# Fitting a helical minibinder to the CARD domain of mouse CARD19

The target is the CARD domain of mouse caspase recruitment domain-containing protein 19: DRLVQDTPFLTGQGRLSEQQVDRIILQLNRYYPQILTNKEAEKFRNPKASLRVRLCDLLSHLQQRGERHCQEFYRALYIHAQPLHSHLPSRY

The starting design is a 90-residue minibinder: GRLREAIERLIEALEELKEAVKDEEDREYLEYAIEFAKNDGLNLSEEELEEYVRHLREERRRHYSDDEEARRKMSEALDEVERELRERNQ

Backbone model:
Amino acid sequence: DRLVQDTPFLTGQGRLSEQQVDRIILQLNRYYPQILTNKEAEKFRNPKASLRVRLCDLLSHLQQRGERHCQEFYRALYIHAQPLHSHLPSRY
Amino acid sequence: GRLREAIERLIEALEELKEAVKDEEDREYLEYAIEFAKNDGLNLSEEELEEYVRHLREERRRHYSDDEEARRKMSEALDEVERELRERNQ
Repeated sequence: DRLVQDTPFLTGQGRLSEQQVDRIILQLNRYYPQILTNKEAEKFRNPKASLRVRLCDLLSHLQQRGERHCQEFYRALYIHAQPLHSHLPSRY
Repeated sequence: GRLREAIERLIEALEELKEAVKDEEDREYLEYAIEFAKNDGLNLSEEELEEYVRHLREERRRHYSDDEEARRKMSEALDEVERELRERNQ
């Protein structure tokens, strides 16, 4: 539910940069707990798709996987995009 | 307890390995792992701690450094945490 509320904001133009999304994916893939498999990380980092498409696909994937995946995404967002995290629609 | 002491020694081993590592991404990984162990390590369930140790062991196999002492200390610390977990499950 929280990520559903925040998705339009997070996928908005100019909200997350290529570097921020790349760092978030790295954290979800390499660090414990491993939220993204190596295959999934390769898919979401593949530059053949636009940043927005990759981000939408990533967020949809996390929603489908459940609360643990979404919680780790927000932890990564706080670390790598703290100003954006502090303005999330769901902050209440 | 013995498990807490084992986790503390693991943190020390990770810090020593971080000092030996030349690659920036590997150093960042170790910094994150150290902070995670300090903040969350004792709050993990036994199953989660086993997963965490397995994760760290897989990363160690990537040969971060030529420093054999640092690598050995990390391996010994991981073995100690696993040993303490097995004794609690008996």

The site centers on target Arg30, in a helix, and target Tyr31 and Tyr32, in the following loop. Binder helices 2 and 3 meet the tyrosines largely with rings of their own, while acidic side chains pair with target Arg23 and Arg30. Note that both chains have a Tyr32. Every structure and binding effect here, however plausible, is computed rather than measured. Each variant is built on the running best, initially the starting design, and compared with it.

## Around the target's two tyrosines

Let's talk about p.Glu51Phe with p.His55Met, both in helix 3. Binder Glu51 lies against target Tyr32 and hydrogen-bonds to it, while binder His55 touches both target tyrosines and hydrogen-bonds to the backbone of target Arg30. The pair is predicted to hurt binding badly. No reliable binding arrangement emerges, perhaps because two polar contacts are removed at once.

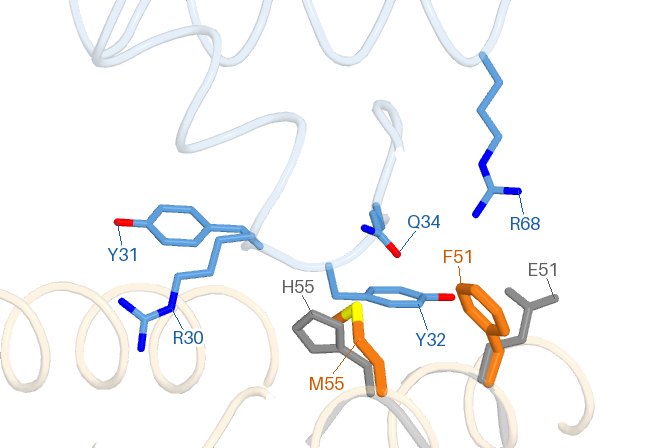
Edits p.His55Met and p.Glu51Phe are overlaid on the earlier pose near target Arg30, Tyr31 and Tyr32, with old side chains gray, new ones orange and target residues blue. Throughout, dashed lines are the polar contacts of just the one model drawn; the discussion ignores those that don't recur across predictions.

The edits p.Tyr32Val and p.Tyr52Gln replace binder rings that rest on target Tyr31 and Tyr32, respectively. Once they are made, the binder is expected to grip far more loosely than the running best does. Its placement becomes uncertain, plausibly because so much aromatic surface is gone.

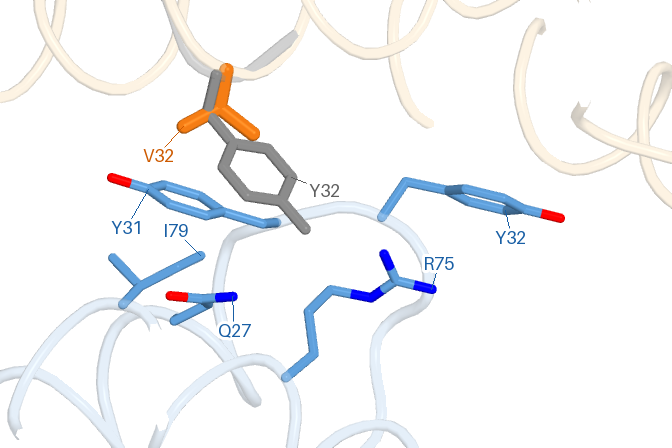
Edit p.Tyr32Val is overlaid on the earlier pose near target Tyr31 and Tyr32.

Next, p.Glu48Tyr accompanies p.His55Val. Binder Glu48 makes a backbone hydrogen bond with target Tyr32, and binder His55 spans target Arg30 through Tyr32. Owing to these edits, the modelled complex weakens greatly and has no dependable geometry. Valine is short and cannot replace histidine's hydrogen bond, though either edit could be responsible.

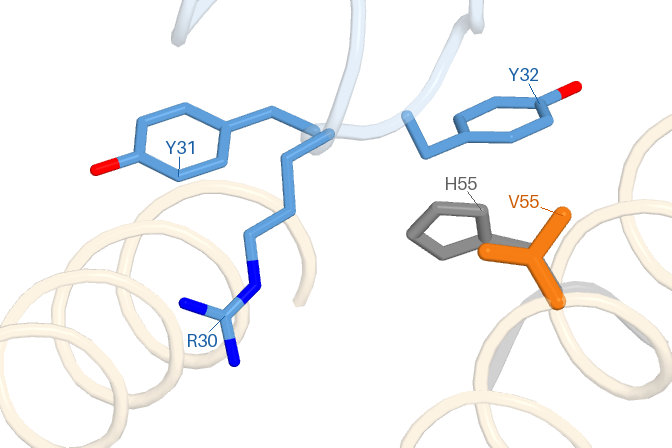
Edit p.His55Val is overlaid on the earlier pose beside target Arg30, Tyr31 and Tyr32.

## Along helix 2

The single edit p.Tyr32Trp enlarges the binder ring that leans on target Tyr31. The resulting complex is predicted to be looser than with the running best. The new contacts cannot be assigned reliably, but the outcome suggests that being aromatic is not enough here: ring shape or the hydroxyl may matter.

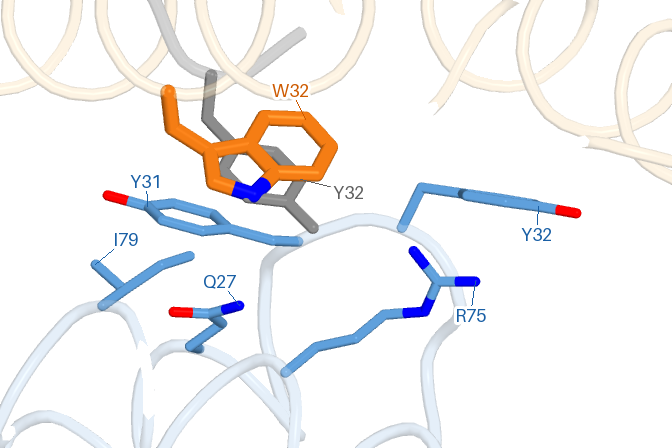
Edit p.Tyr32Trp is shown with target Gln27, Tyr31 and Tyr32.

With p.Asp26Pro, proline replaces a binder aspartate that forms a salt bridge with target Arg30. Assessed against the target, this variant shows a loss in predicted affinity, and its docking is unclear. Proline both removes the charge and lacks the backbone NH used in helical hydrogen bonds, so either effect could contribute.

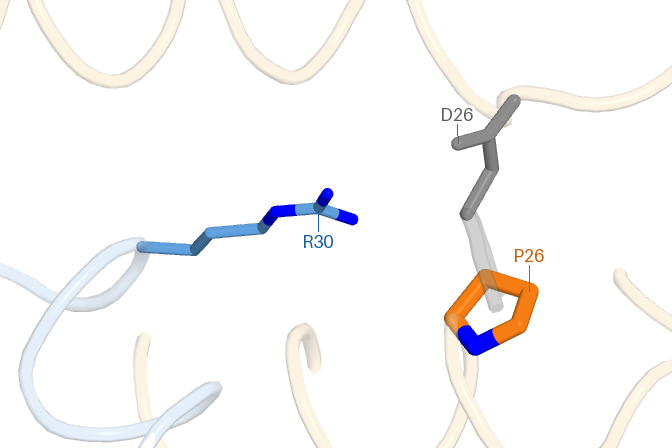
Edit p.Asp26Pro is shown with target Arg30.

The pair p.Glu28Trp and p.Phe36Met alters a binder glutamate paired with target Arg23 and a binder ring touching target Tyr32. In the prediction, the change seems to hurt. Without a trustworthy pose or separate variants, the cost of losing the charge cannot be told from that of losing the ring.

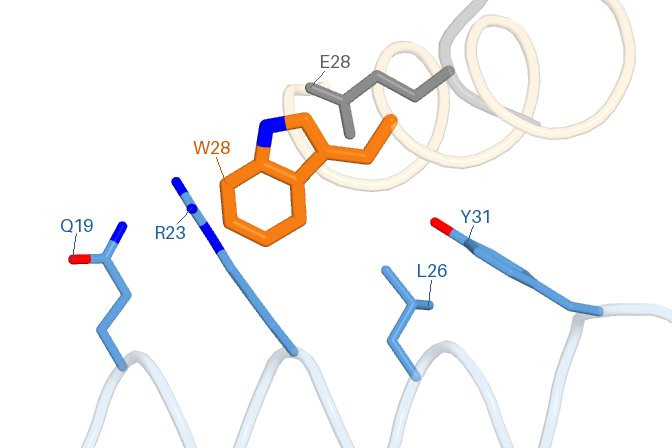
Edit p.Glu28Trp is shown with target Arg23, Leu26 and Tyr31.

Now consider p.Tyr29Ile with p.His63Tyr. Binder Tyr29 sits against target Arg30 and Tyr31, whereas binder His63, in a loop, has no consistent partner. The pair is predicted to help binding, and both edits enter the running best. Binder Ile29 keeps the old partners and adds target Leu26, while binder Tyr63 only grazes target Arg30. A compact, branched hydrocarbon may fit better among the leucine, the arginine's stem and the tyrosine ring, although neither edit is tested alone.

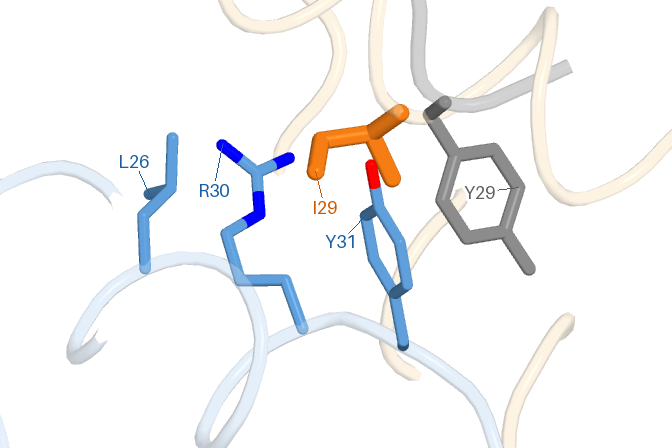
Edit p.Tyr29Ile is shown with target Leu26, Arg30 and Tyr31.

## Where helix 3 meets the target loop

The edits p.Tyr32Phe and p.Tyr52Lys revisit the binder rings on target Tyr31 and Tyr32. Once they are in place, the computed grip is much looser than that of the running best, and the binder finds no convincing position. Putting a flexible positive charge in place of a packing ring seems costly, but the hydroxyl lost at binder position 32 could matter too.

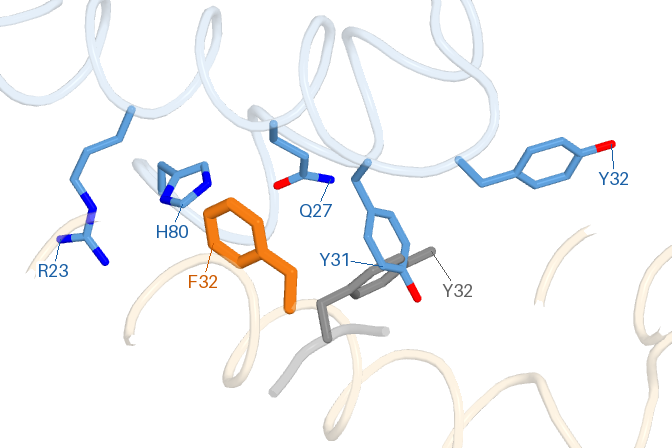
Edit p.Tyr32Phe is shown with target Gln27, Tyr31 and Tyr32.

In p.Glu51Phe with p.Glu59Phe, two acids become rings. Binder Glu51 touches and hydrogen-bonds to target Tyr32, and binder Glu59 lies along target Arg30 in a salt bridge. Owing to the pair, the complex is predicted to weaken sharply. Its geometry is unresolved, and a likely factor is that phenylalanine can supply neither polar interaction.

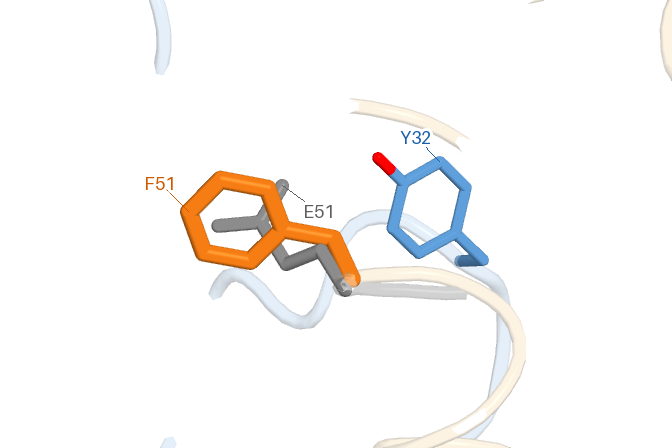
Edit p.Glu51Phe is overlaid on the earlier pose beside target Tyr32.

Another variant combines p.Glu51Val and p.His55Tyr. Both old binder residues touch target Tyr32, with Glu51 hydrogen-bonding to it and His55 also contacting target Arg30 and its backbone. The modelled complex is likely far looser than with the running best. No credible pose shows whether the valine, the tyrosine or both fit poorly.

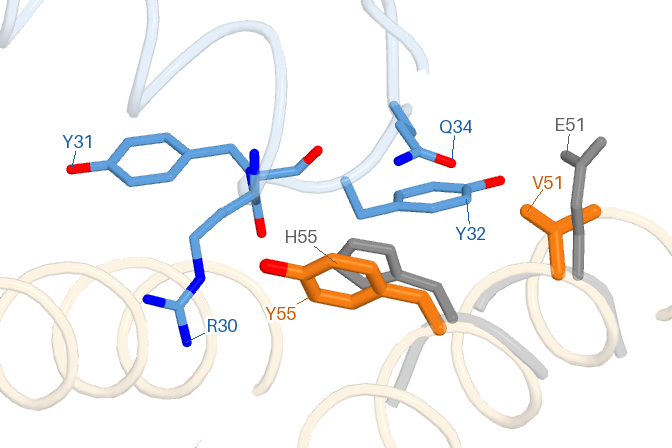
Edits p.His55Tyr and p.Glu51Val are overlaid on the earlier pose near target Arg30, Tyr31 and Tyr32.

On its own, p.His55Trp replaces the binder histidine that touches target Arg30 and Tyr32 and hydrogen-bonds to the arginine's backbone. Set against the target, the variant shows a large gain in predicted affinity and becomes the running best. Binder Trp55 rests on target Tyr32 without that hydrogen bond, and the whole binder shifts.

In helix 2, binder Glu24 now reaches target Ile79, and binder Glu25 pairs with target Arg23 and lies against target Gln27. Binder Glu28 gives up its bridge to target Arg23, and binder Glu25 and Ile29 leave target Leu26. The broad indole may favor a better seating of both helices, so the benefit need not arise only at the edited residue.

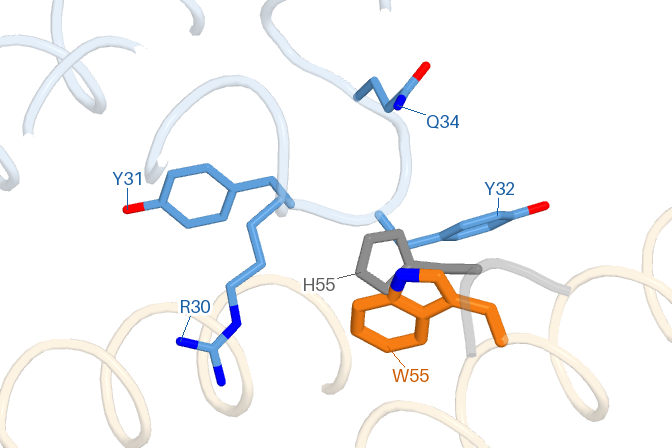
Edit p.His55Trp is shown with target Arg30, Tyr31, Tyr32 and Gln34.

## The neighbors of target Arg30

The edit p.Ile29Gln puts a polar amide where binder Ile29 meets target Arg30 and Tyr31. This change seems to hurt predicted binding greatly. Binder Gln29 keeps only the arginine contact, and the pose shifts. Binder Glu24 leaves target Ile79, binder Glu25 trades target Arg23 and Gln27 for Leu26 and Arg45, and binder Glu28 regains target Arg23. The target's Tyr31 ring probably prefers a compact nonpolar neighbor here.

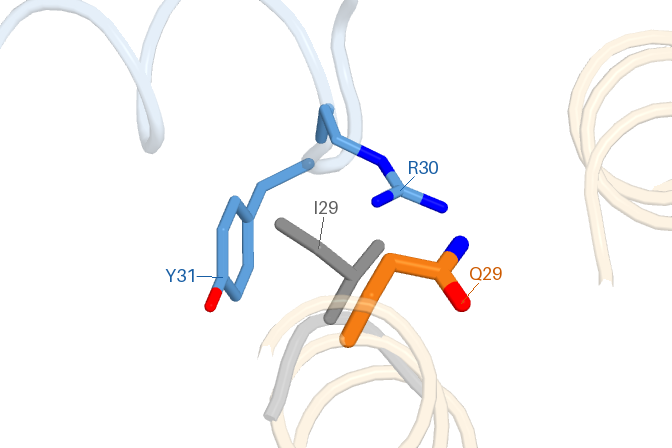
Edit p.Ile29Gln is shown with target Arg30 and Tyr31, the old binder overlaid on the new pose.

Let's turn to p.Tyr32His with p.Glu59Gln. Binder Tyr32 by now nestles among target Tyr31, Tyr32, Pro33, Ile35, Arg68 and Glu72, and binder Glu59 bridges to target Arg30. The pair is predicted to hurt binding. Binder His32 touches only target Tyr31 and hydrogen-bonds to target Glu72, while binder Gln59 just brushes target Arg30. One new hydrogen bond apparently does not repay the lost packing and charge pairing.

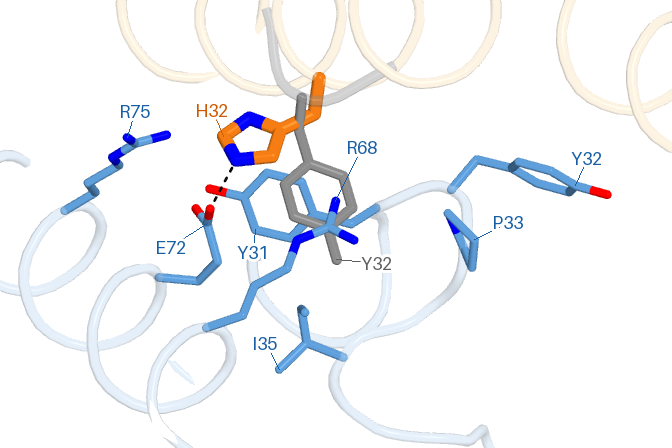
Edit p.Tyr32His is shown with target Tyr31, Tyr32, Pro33, Ile35, Arg68 and Glu72.

Taken alone, p.Glu59Gln neutralizes that binder partner of target Arg30 while keeping its size. Once it is made, the binder is expected to hold far more loosely than the running best does, with no well-defined placement. This points to the charge as important. The contacts do not explain why the loss is larger than when p.Tyr32His is also present.

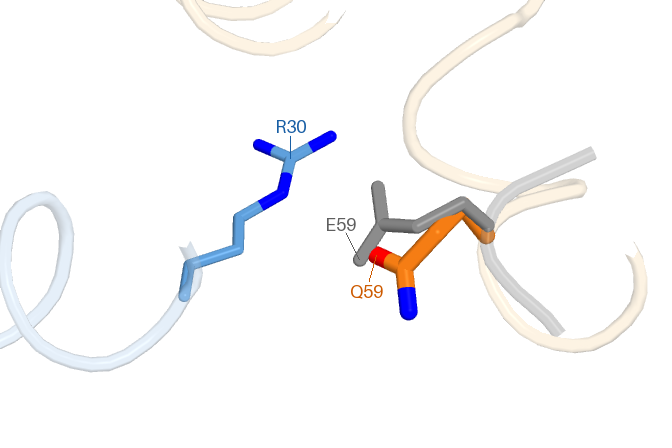
Edit p.Glu59Gln is overlaid on the earlier pose beside target Arg30.

## Binder position 55 and target Tyr32

The edits p.Gly1Ser and p.Trp55His change the binder's first residue, which has no regular target contact, and the indole on target Tyr32. Owing to them, the computed complex weakens markedly. Binder Ser1 gains no partner, while binder His55 touches both target tyrosines and recovers its hydrogen bond to the target Arg30 backbone. Binder Tyr32 loses target Ile35. Removing the indole is the likelier cause.

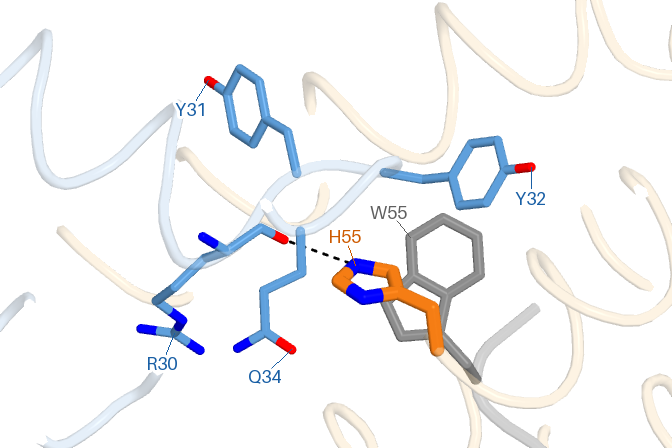
Edit p.Trp55His is shown with target Arg30, Tyr31, Tyr32 and Gln34.

With p.Glu51Ser and p.Trp55His, two binder side chains lying on target Tyr32 become smaller. The complex is predicted to be much looser than with the running best. Both new residues still touch that tyrosine, with binder Ser51 hydrogen-bonding to it and binder His55 to the target Arg30 backbone. Yet the pose shifts, and binder Glu24 and Glu25 lose their contacts with target Ile79, Arg23 and Gln27. Added hydrogen bonds seem to count for less than the overall seating.

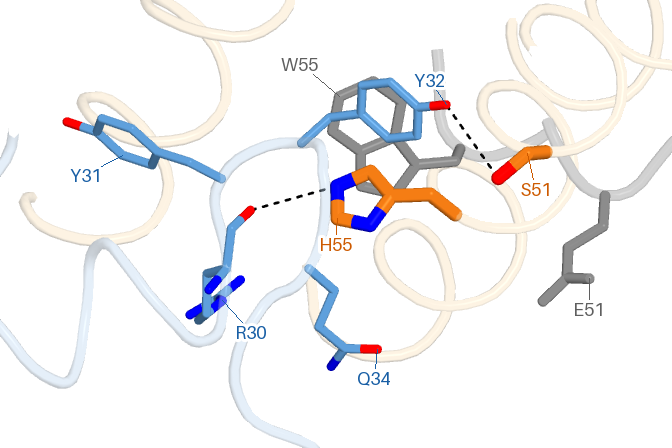
Edits p.Trp55His and p.Glu51Ser are shown with target Arg30, Tyr31 and Tyr32.

The pair p.Glu15Arg and p.Trp55His reverses a helix 1 charge that has no lasting target contact and replaces the indole on target Tyr32. This variant registers a loss in predicted affinity. Binder Arg15 finds no steady partner, and binder His55 again engages target Arg30 and Tyr32. The pose shifts, restoring the links from binder Glu28 to target Arg23 and from binder Glu48 to target Tyr32, but shedding the same binder Glu24 and Glu25 contacts. The missing indole is again the probable cause, though the contacts do not clearly explain the milder loss.

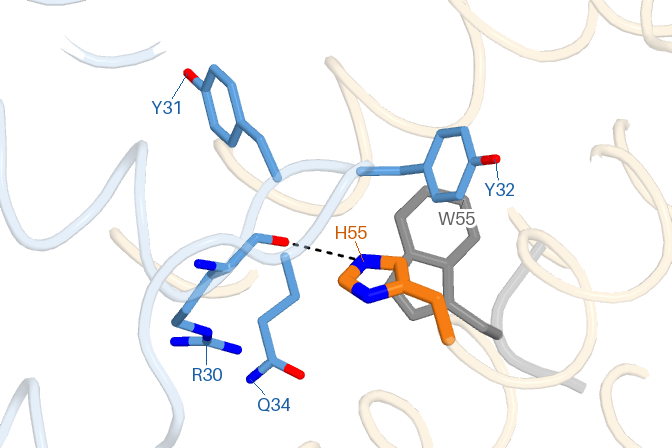
Edit p.Trp55His is shown beside target Arg30, Tyr31 and Tyr32.

## The whole interface

The overall best carries p.Tyr29Ile, p.His55Trp and p.His63Tyr, and is predicted to bind far better than the starting design: GRLREAIERLIEALEELKEAVKDEEDREILEYAIEFAKNDGLNLSEEELEEYVRWLREERRRYYSDDEEARRKMSEALDEVERELRERNQ

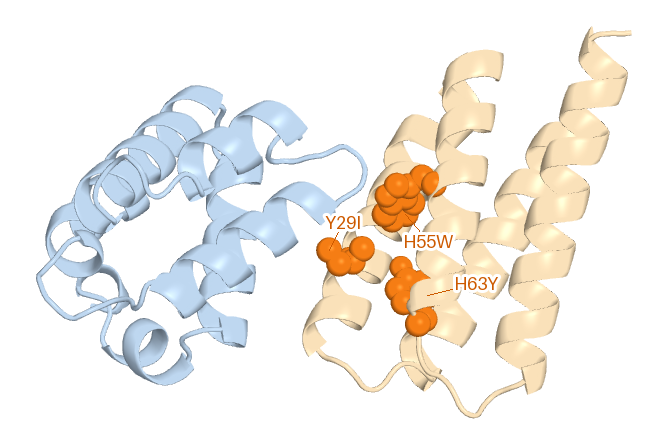
The final complex is shown with the target pale blue, the binder pale orange and the side chains that differ from the start as orange spheres.

The predictions favor a binder that surrounds target Tyr31 and Tyr32 with well-fitted rings and hydrocarbon. Single edits support tryptophan at binder position 55, a compact nonpolar isoleucine at 29 and tyrosine at 32. Binder Phe36, Glu51 and Tyr52 also lie against target Tyr32 and seem worth keeping, though they are changed only in pairs. The contribution of binder Tyr63 is unknown.

Around this core, the predictions favor acids facing the target's arginines. Binder Asp26 and Glu59 pair with target Arg30, and the evidence for charge is clearest at 59. In the final model, binder Glu25 also bridges to target Arg23 and Arg30, and binder Glu35 to target Arg68, although neither is tested by an edit.

The predictions argue against neutralizing binder Glu59, placing proline at 26 or a polar amide at 29, enlarging the ring at 32, or returning to histidine at 55. They also discourage trading broad packing for an extra hydrogen bond.